# Reading the interface of a minibinder for dihydroneopterin aldolase

The surface this binder covers on dihydroneopterin aldolase from Rhodospirillales combines polar strand residues, part of a helix, and loops bearing prolines and acidic side chains. The binder has 63 residues and meets this surface with two helices.

Target sequence: MRISEATLVLRGFEVQASIGIHDFEKAAPQRLLIDIELTLNSAARPEADHIDHVVDYDFLRTETAKLLTARHYELQETLCHDIAEFCLARSEVRHVSVYSRKPDVYPDCESVGFRLMASK

Starting binder sequence: SEAQYQAVLRRRAAVSVAVFGLQLIEVANGSLTPAEARAFREGRAELDELKRKIRRLLREMQQ

The predicted pose of the binder on its target:
């Protein structure tokens, strides 16, 4: 078997975020749903069943939560950029896709969001 | 009514602040206590209910 591509996926990560340009968004946090997909280079794929040699899902969750608790973000684009940046800082990551969305802004929309894809 | 809508918005903001506070605790401590984890889960569930209530109130007011 020859593996052509391997992608690690975090989907639907729900957090509270201080984010947005409107007065009501600056007055209180809101829920945010975040998807992160990391395409790994071939050297990063595990050759054995050994957990210490794979990208840690908890790292993604923890670092994202730290970004959101450290400051108010005005734009989802800036948040997605910061997430992509710390993901690409990892040597095993070749590509990243980040999708952030606000489910509570408009009652007639499921959500409004921003998707960013980046590579080294 | 407008009054009911504004009350629901205020409740959503209050619950959001509480859930955000629990998120800060988890980031700082690496975990939540069982009581904090329950409050976090209950707060997130209430936000879901409030979203549905907001949609209903707006539909009723738009007639």
């Amino acid at each position: 078997m020859r593996i052509s591509e391997a992608t690690l996926v975090l989907r639907g990560f729900e957090v509270q975020a201080s984010i947005g340009i409107h007065d009501f968004e600056k007055a209180a946090p809101q829920r945010l749903l975040i998807d992160i997909e990391l395409t790994l280079n071939s050297a990063a794929r595990p050759e054995a069943d050994h957990i210490d040699h794979v990208v840690d899902y908890d790292f993604l969750r923890t670092e994202t939560a730290k970004l959101l608790t450290a400051r108010h973000y005005e734009l989802q684009e800036t948040l997605c950029h910061d997430i992509a940046e710390f993901c690409l800082a990892r040597s095993e990551v070749r590509h990243v896709s980040v999708y952030s969305r606000k489910p509570d802004v408009y009652p007639d929309c499921e959500s409004v969001g921003f998707r960013l894809m980046a590579s080294k | 009514s407008e009054a009911q809508y504004q009350a629901v918005l205020r409740r959503r903001a209050a619950v959001s602040v509480a859930v955000f506070g629990l998120q800060l605790i988890e980031v700082a401590n690496g975990s939540l206590t069982p009581a904090e984890a329950r409050a976090f889960r209950e707060g997130r569930a209430e936000l879901d209910e409030l979203k549905r209530k907001i949609r209903r109130l707006l539909r009723e007011m738009q007639q």

At the start, binder helix 1 lies across the target's strand residue Gln16 and loop residue Pro29, reaching Ala65, Lys66 and Thr69 on the target helix. Binder helix 2 forms salt bridges with the target's strand residues Glu14 and Arg31 and meets its Pro103 to Glu110 loop.

All structures and outcomes here are computed, not measured. Each step mutates the best design so far, called the reference, and is compared with it.

## 1. F20Y

According to the prediction, the F20Y variant binds about as well as the starting design. Binder Phe20, in helix 1, rests against target Gln16 and Pro29, and tyrosine keeps both contacts. Elsewhere, binder Arg55 gains a hydrogen bond to the backbone of target Pro107. The shared ring seems to do the work, with the added hydroxyl finding no partner. Phe20 stays.

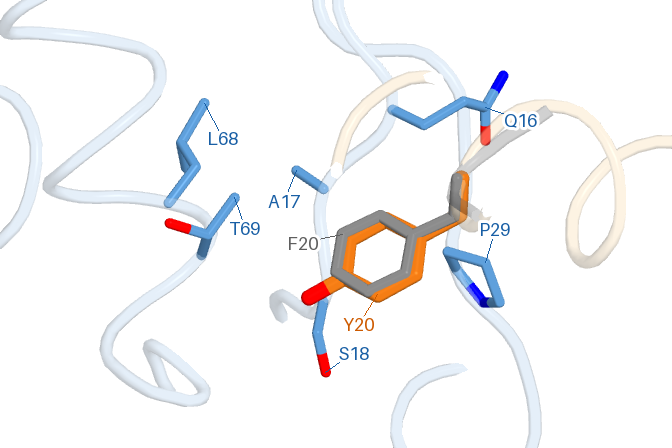
F20Y near target Gln16 and Pro29, with the old side chain gray, the new one orange and target residues blue. Each close-up shows one of several predicted models, with close polar atoms joined by dashes; only those that persist from model to model count as bonds in the text.

## 2. S16K and F20H

For S16K with F20H, the computed call is worse. In the reference, both of these helix 1 residues touch target Pro29, and Phe20 also covers target Gln16. The variant cannot be placed reliably on the target, so no new contacts explain the result. A long, charged lysine beside a smaller, more polar ring may suit the proline's nonpolar surface poorly. Neither mutation is kept.

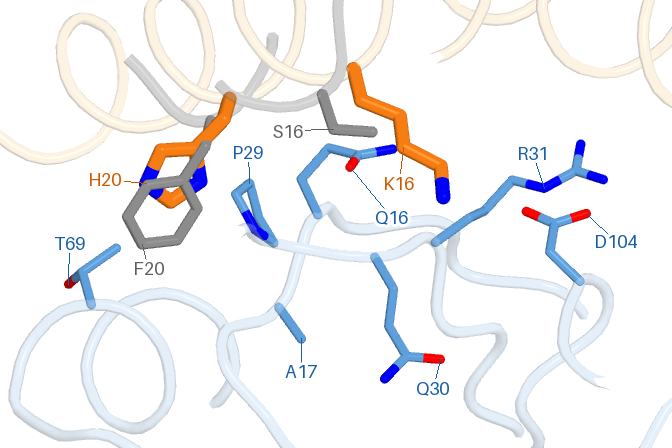
S16K and F20H near target Gln16, Pro29 and Gln30.

## 3. A13P and S16N

Together, A13P and S16N are predicted to make the binder bind far better. In helix 1, Pro13 only grazes target Ala28, as alanine does. Binder Asn16 keeps serine's contact with target Pro29 and adds a hydrogen bond to target Gln16. Binder Val27 also gains contact with target Thr69, and the backbone of binder Leu47 hydrogen-bonds to target Arg31.

An amide that reaches farther than serine's hydroxyl is a plausible explanation, but the proline's share cannot be separated. Both mutations enter the reference.

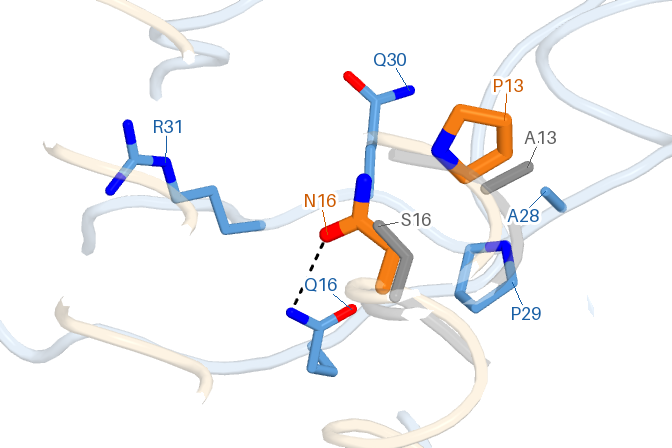
A13P and S16N beside target Gln16, Ala28 and Pro29.

## 4. L58W

The L58W form is expected to grip the target more tightly. Binder Leu58, late in helix 2, touches target Pro107, while tryptophan spans both Pro107 and Asp108. Binder Arg55 also settles against that proline. Aromatic faces pair well with proline rings, and the broad indole probably covers more of this loop. Trp58 is carried forward.

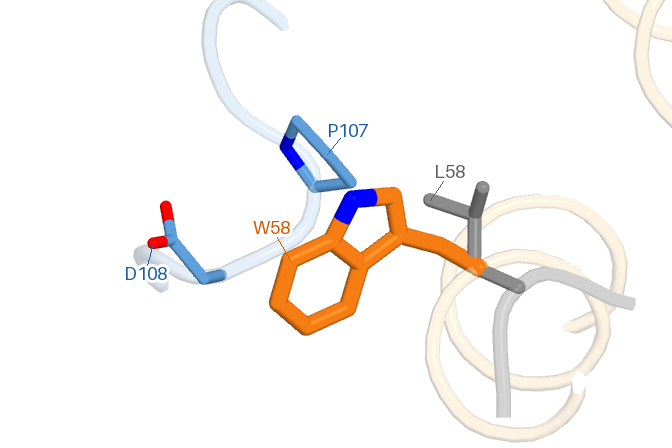
L58W beside target Pro107 and Asp108.

## 5. R12K and L47V

According to the prediction, the variant with R12K and L47V binds worse than the reference. In helix 1, Lys12 keeps arginine's hydrogen bond to the backbone of target Asp104 but loses the packing there. In helix 2, Val47 still touches target Arg31, without the hydrogen bond that Leu47's backbone makes to it.

Binder Lys51 now sits near the like-charged target Arg31, and binder Arg44 loses its hydrogen bond to the backbone of target Glu14. Either smaller side chain may loosen the fit, and both are dropped.

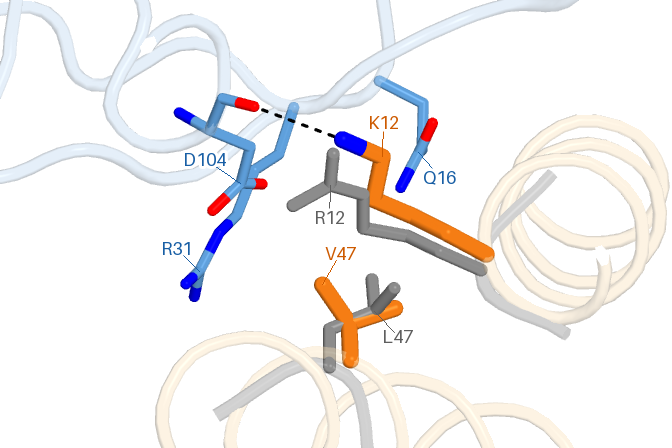
R12K and L47V with target Arg31 and Asp104.

## 6. N16W and R55H

The computed verdict on N16W with R55H is far worse. In the current reference, binder Asn16 hydrogen-bonds to target Gln16 and the backbone of target Pro29. Tryptophan spreads over target Pro29, Gln30 and Asp104 but makes neither bond.

In helix 2, Arg55 bonds to the target backbone at Pro107 and Cys109 and leans on the proline, whereas histidine keeps only the Pro107 bond. Added bulk apparently fails to repay the lost polar contacts, though the blame cannot be divided. The reference stands.

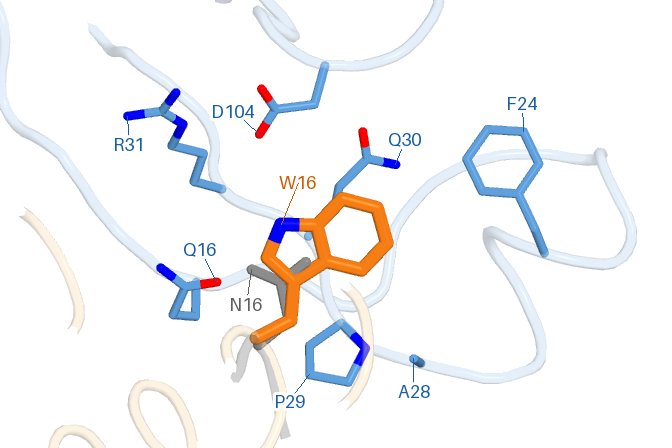
N16W among target Gln16, Pro29, Gln30 and Asp104.

## 7. R44K and L47H

R44K and L47H together weaken the predicted binding. Binder Arg44, in helix 2, lies against target Glu14 and bonds to its backbone, while lysine hardly reaches it. Binder His47 stays against target Arg31 and hydrogen-bonds to both it and target Asp104.

The neighbors change too: binder Lys51 gains a salt bridge to target Asp104 but approaches target Arg31, and binder Lys51 and Arg55 each lose a bond to the target loop's backbone. The new polar contacts seem not to offset the losses, and neither mutation is kept.

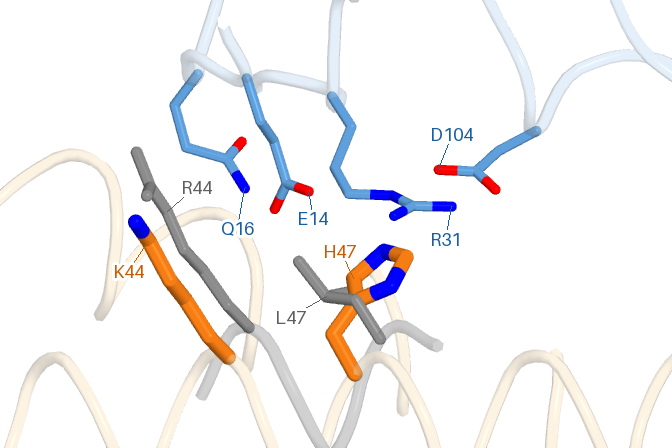
R44K and L47H with target Glu14, Arg31 and Asp104.

## 8. N16Q

The N16Q form is modelled as gripping the target far less tightly. The binder's new glutamine still touches target Pro29, but asparagine's hydrogen bonds to target Gln16 and the Pro29 backbone disappear. Binder Arg12 and Arg44 also lose contacts.

This step isolates position 16. Both side chains end in an amide, so the likely problem is geometry: one extra methylene carries that group out of register with its partners. Asn16 stays.

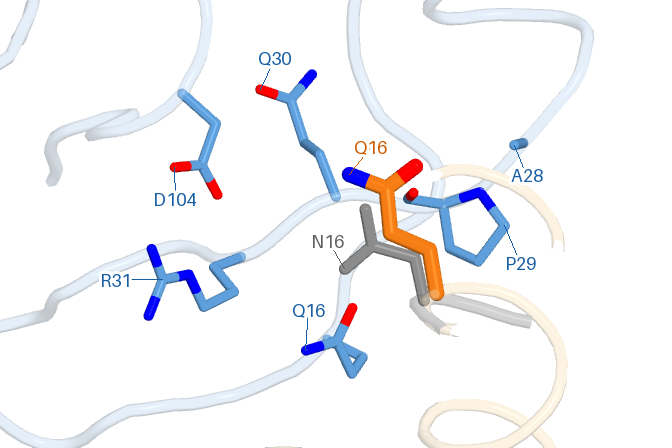
N16Q near target Gln16 and Pro29.

## 9. F40Y

According to the prediction, the F40Y variant binds much as the reference does. Binder Phe40, in helix 2, has no consistent contact with the target, and tyrosine merely brushes target Glu14. Binder Arg44 loses its bond to that residue's backbone without evident cost. Position 40 appears peripheral, and Phe40 is retained.

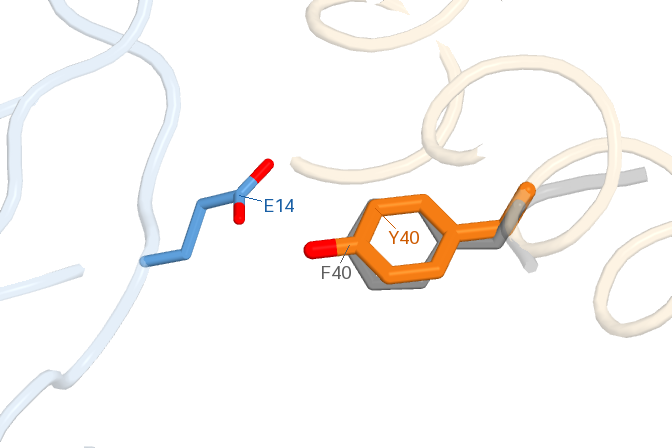
F40Y near target Glu14.

## 10. Q4E and R44W

For Q4E with R44W, the computed call is no real difference. Binder position 4, early in helix 1, makes no lasting target contact with either side chain. Binder Trp44 gives up arginine's bond to the backbone of target Glu14 but lies across target Glu14, Val15, Gln16 and Arg31.

Nearby, binder Lys51 trades a bond to the backbone of target Glu110 for a salt bridge with target Asp104. Gains and losses may roughly cancel, and the reference is unchanged.

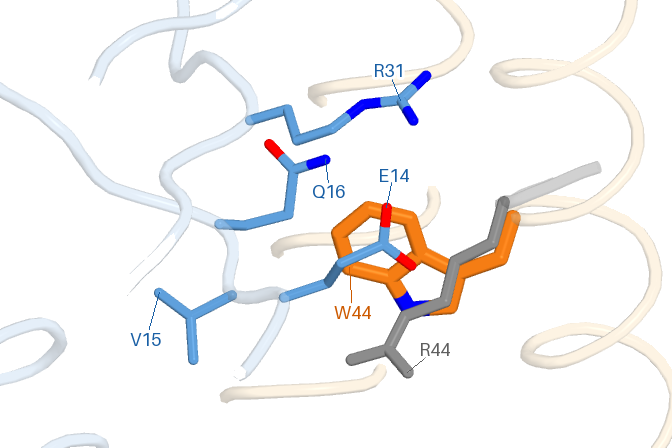
R44W with target Glu14, Val15, Gln16 and Arg31.

## 11. L24K and K51R

L24K and K51R are predicted to make the binder bind better. In helix 1, Lys24 touches target Thr69, as leucine does. In helix 2, Arg51 keeps lysine's hydrogen bonds to the target backbone at Pro103 and Glu110 and adds salt bridges to target Asp104 and Glu110.

Arginine's broad guanidinium group can engage several oxygens at once, which may outweigh its closeness to the positive target Arg31. The contacts point to position 51, but neither mutation is tested alone. Both join the reference.

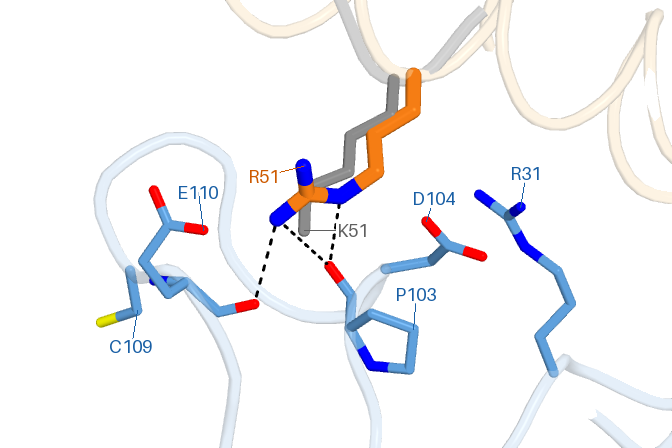
K51R among target Arg31, Pro103, Asp104 and Glu110.

## 12. N16L and Q23S

With N16L and Q23S, the binder is expected to hold the target far less tightly. Binder Leu16 touches target Pro29 and Gln30, but its hydrocarbon side chain cannot replace asparagine's hydrogen bonds. Binder Gln23, also in helix 1, lies against target Gln16 and bonds to its backbone, whereas serine only skims target Gln16 and Thr69. Each mutation thus removes a polar link to the same strand residue, a likely reason for the drop. Both are discarded.

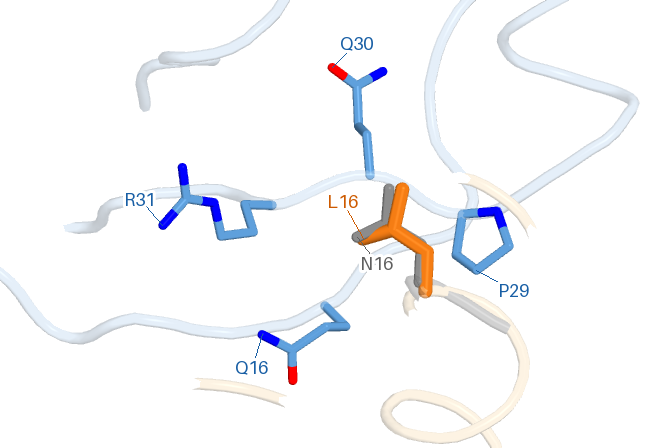
N16L near target Gln16, Pro29 and Gln30.

## 13. L47Y and I54Y

According to the prediction, the variant with L47Y and I54Y binds far worse than the reference. Binder Tyr47 keeps contact with target Arg31 and adds packing and a hydrogen bond with target Asp104, but Leu47's backbone bond to Arg31 is lost. Farther along helix 2, Tyr54 rests on target Pro107, which isoleucine scarcely reaches. These contacts do not explain so large a decline. The reference stands.

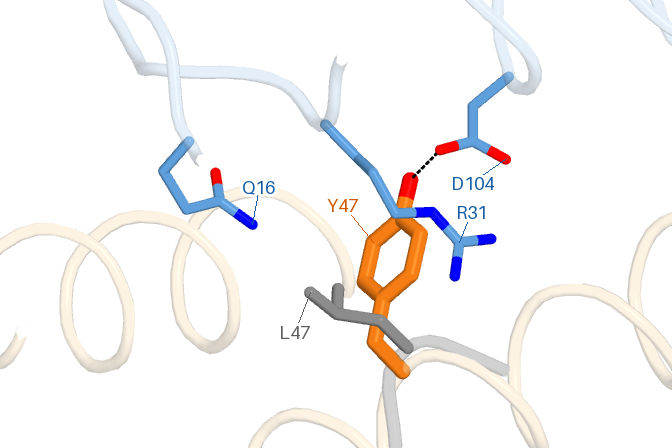
L47Y beside target Arg31 and Asp104.

## 14. R12G and Q23N

The computed verdict on R12G with Q23N is far worse. In the reference, binder Arg12 and Gln23 tie helix 1 to the target backbone at Asp104 and Gln16, respectively. The variant's position on the target is too uncertain for its contacts to be read. Glycine removes a side chain and tends to destabilize helices, while asparagine has less reach than glutamine, so both ties may fail. Neither mutation is kept.

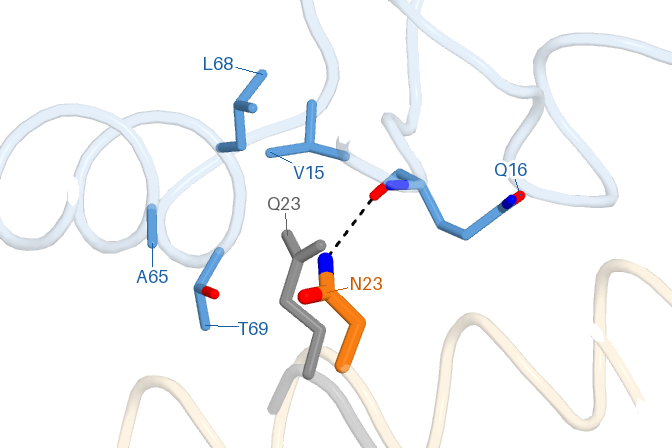
Q23N near target Val15, Gln16 and Thr69.

## 15. N16H and R51V

N16H and R51V together make the predicted binding far worse. Binder His16 keeps a hydrogen bond to target Gln16 and touches target Pro29 and Gln30, but loses the bond to the Pro29 backbone. Binder Val51 makes only glancing contact with target Arg31 and Asp104, forfeiting arginine's salt bridges and backbone bonds. A short, nonpolar side chain probably offers the acidic loop little, though either mutation could drive the loss. Both are dropped.

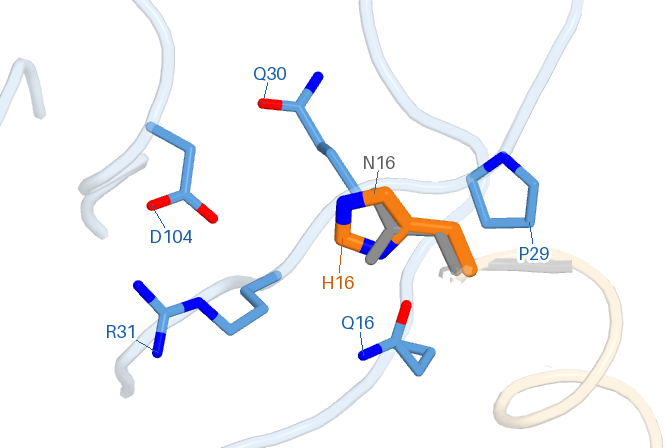
N16H beside target Gln16, Pro29 and Gln30.

## 16. R51N and I54W

The form with R51N and I54W is modelled as gripping about as tightly as the reference. Binder Asn51 touches and hydrogen-bonds to target Asp104, a reduced version of arginine's network. Binder Trp54 replaces isoleucine's faint contact with packing along target Asp104, Val105, Tyr106 and Pro107.

Wider coverage of the loop may compensate for the lost salt bridges. Binder Leu47 also loses its contacts with target Arg31, suggesting that they are not indispensable. The reference keeps Arg51 and Ile54.

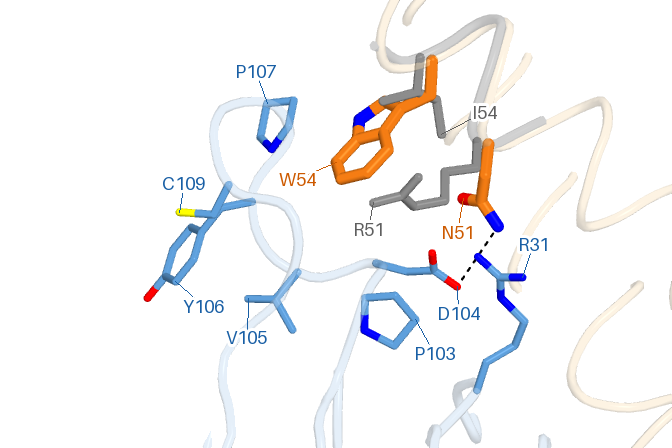
R51N and I54W with target Asp104, Val105, Tyr106 and Pro107.

## 17. R44W

According to the prediction, the variant with R44W alone binds about the same as the reference. Binder Arg44 here has both a salt bridge and a hydrogen bond with target Glu14. Tryptophan exchanges these for contact across target Glu14, Val15, Gln16 and Arg31, while binder Arg12 gains a salt bridge to target Asp104. In agreement with step 10, broad packing seems able to stand in for polar bonds at this position. Arg44 stays.

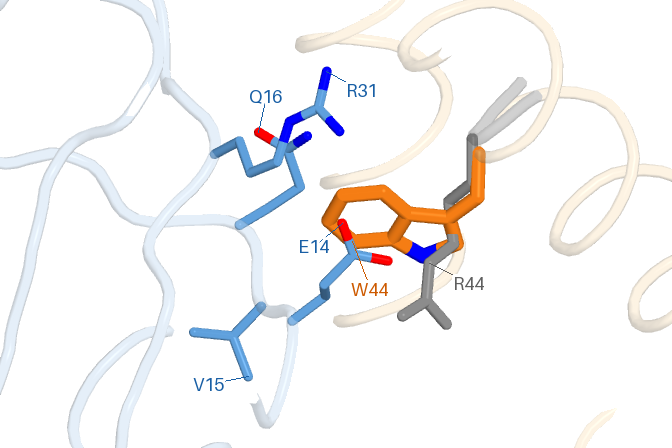
R44W beside target Glu14, Val15, Gln16 and Arg31.

## 18. F20K

For F20K, the computed call is far worse. Like phenylalanine, binder Lys20 touches target Gln16 and Pro29, and it even adds a hydrogen bond to the Gln16 backbone. However, binder Asn16, Arg44 and Leu47 lose hydrogen bonds to target Gln16, Glu14 and Arg31, respectively. Since tyrosine is tolerated in step 1, a rigid six-membered ring probably seats helix 1 in a way that a flexible, charged chain cannot. Phe20 is retained.

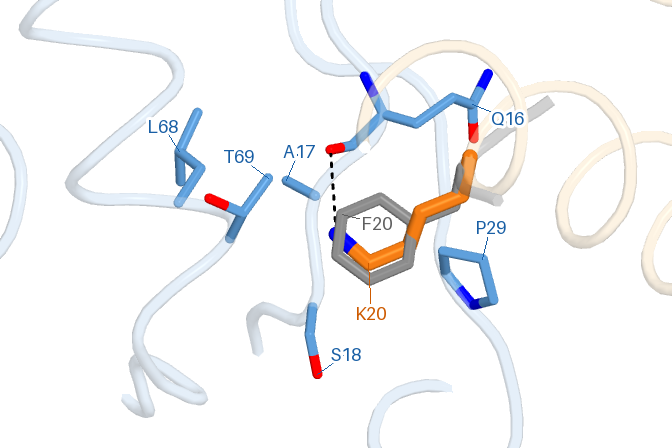
F20K near target Gln16, Ser18 and Pro29.

## 19. R12Y and F20V

R12Y and F20V are predicted to make the binder bind far worse. No dependable bound arrangement emerges, so any explanation rests on the old contacts. Tyrosine may fail to reproduce binder Arg12's bond to the backbone of target Asp104, and valine is probably too small to span target Gln16 and Pro29 as binder Phe20 does. Neither mutation is carried forward.

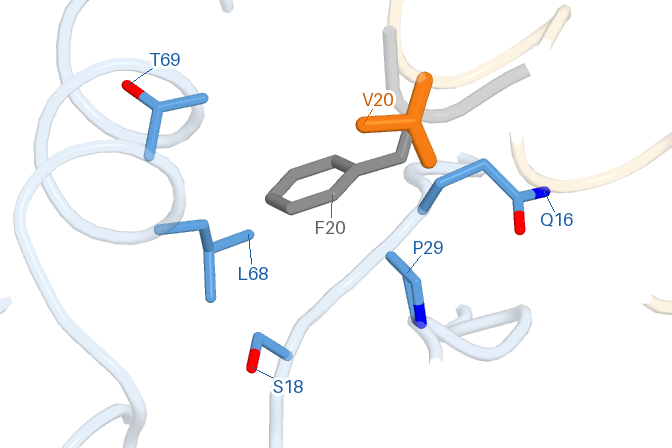
F20V near target Gln16 and Pro29.

## The resulting design and what the target wants

The best design of the series carries A13P, S16N, L24K, K51R and L58W. It is predicted to bind far better than the start, and its interface is modelled with confidence.

Final binder sequence: SEAQYQAVLRRRPAVNVAVFGLQKIEVANGSLTPAEARAFREGRAELDELRRKIRRLWREMQQ

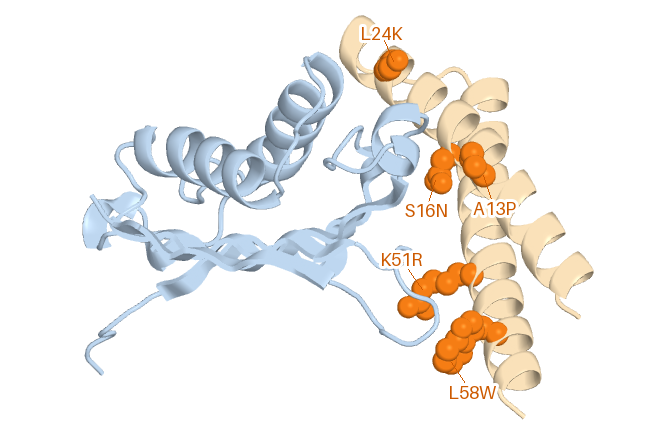
The whole final complex, with the target pale blue, the binder pale orange and side chains that differ from the start as orange spheres.

On binder helix 1, the predictions favor a close fit around target Gln16 and Pro29: a short amide, asparagine, at position 16 and a phenylalanine or tyrosine ring at 20. Single mutations support both preferences. Binder Arg12 and Gln23 add long polar side chains that reach the target backbone, although their importance is inferred only from paired mutations. Binder Val17, Val19 and Val27 supply the surrounding nonpolar contact.

On binder helix 2, the predictions favor tryptophan at 58, over target Pro107 and Asp108. Paired mutations also suggest arginines at 51 and 55, facing the acidic loop, and leucine at 47, beside target Arg31. This helix has some latitude, since position 44 accepts arginine or tryptophan, and Asn51 with Trp54 roughly matches Arg51 with Ile54.

The predictions argue against longer or bulkier side chains at binder position 16 and against losing the six-membered ring at 20. More tentatively, they discourage shortening the side chains that reach the target backbone unless other contacts make up for the loss.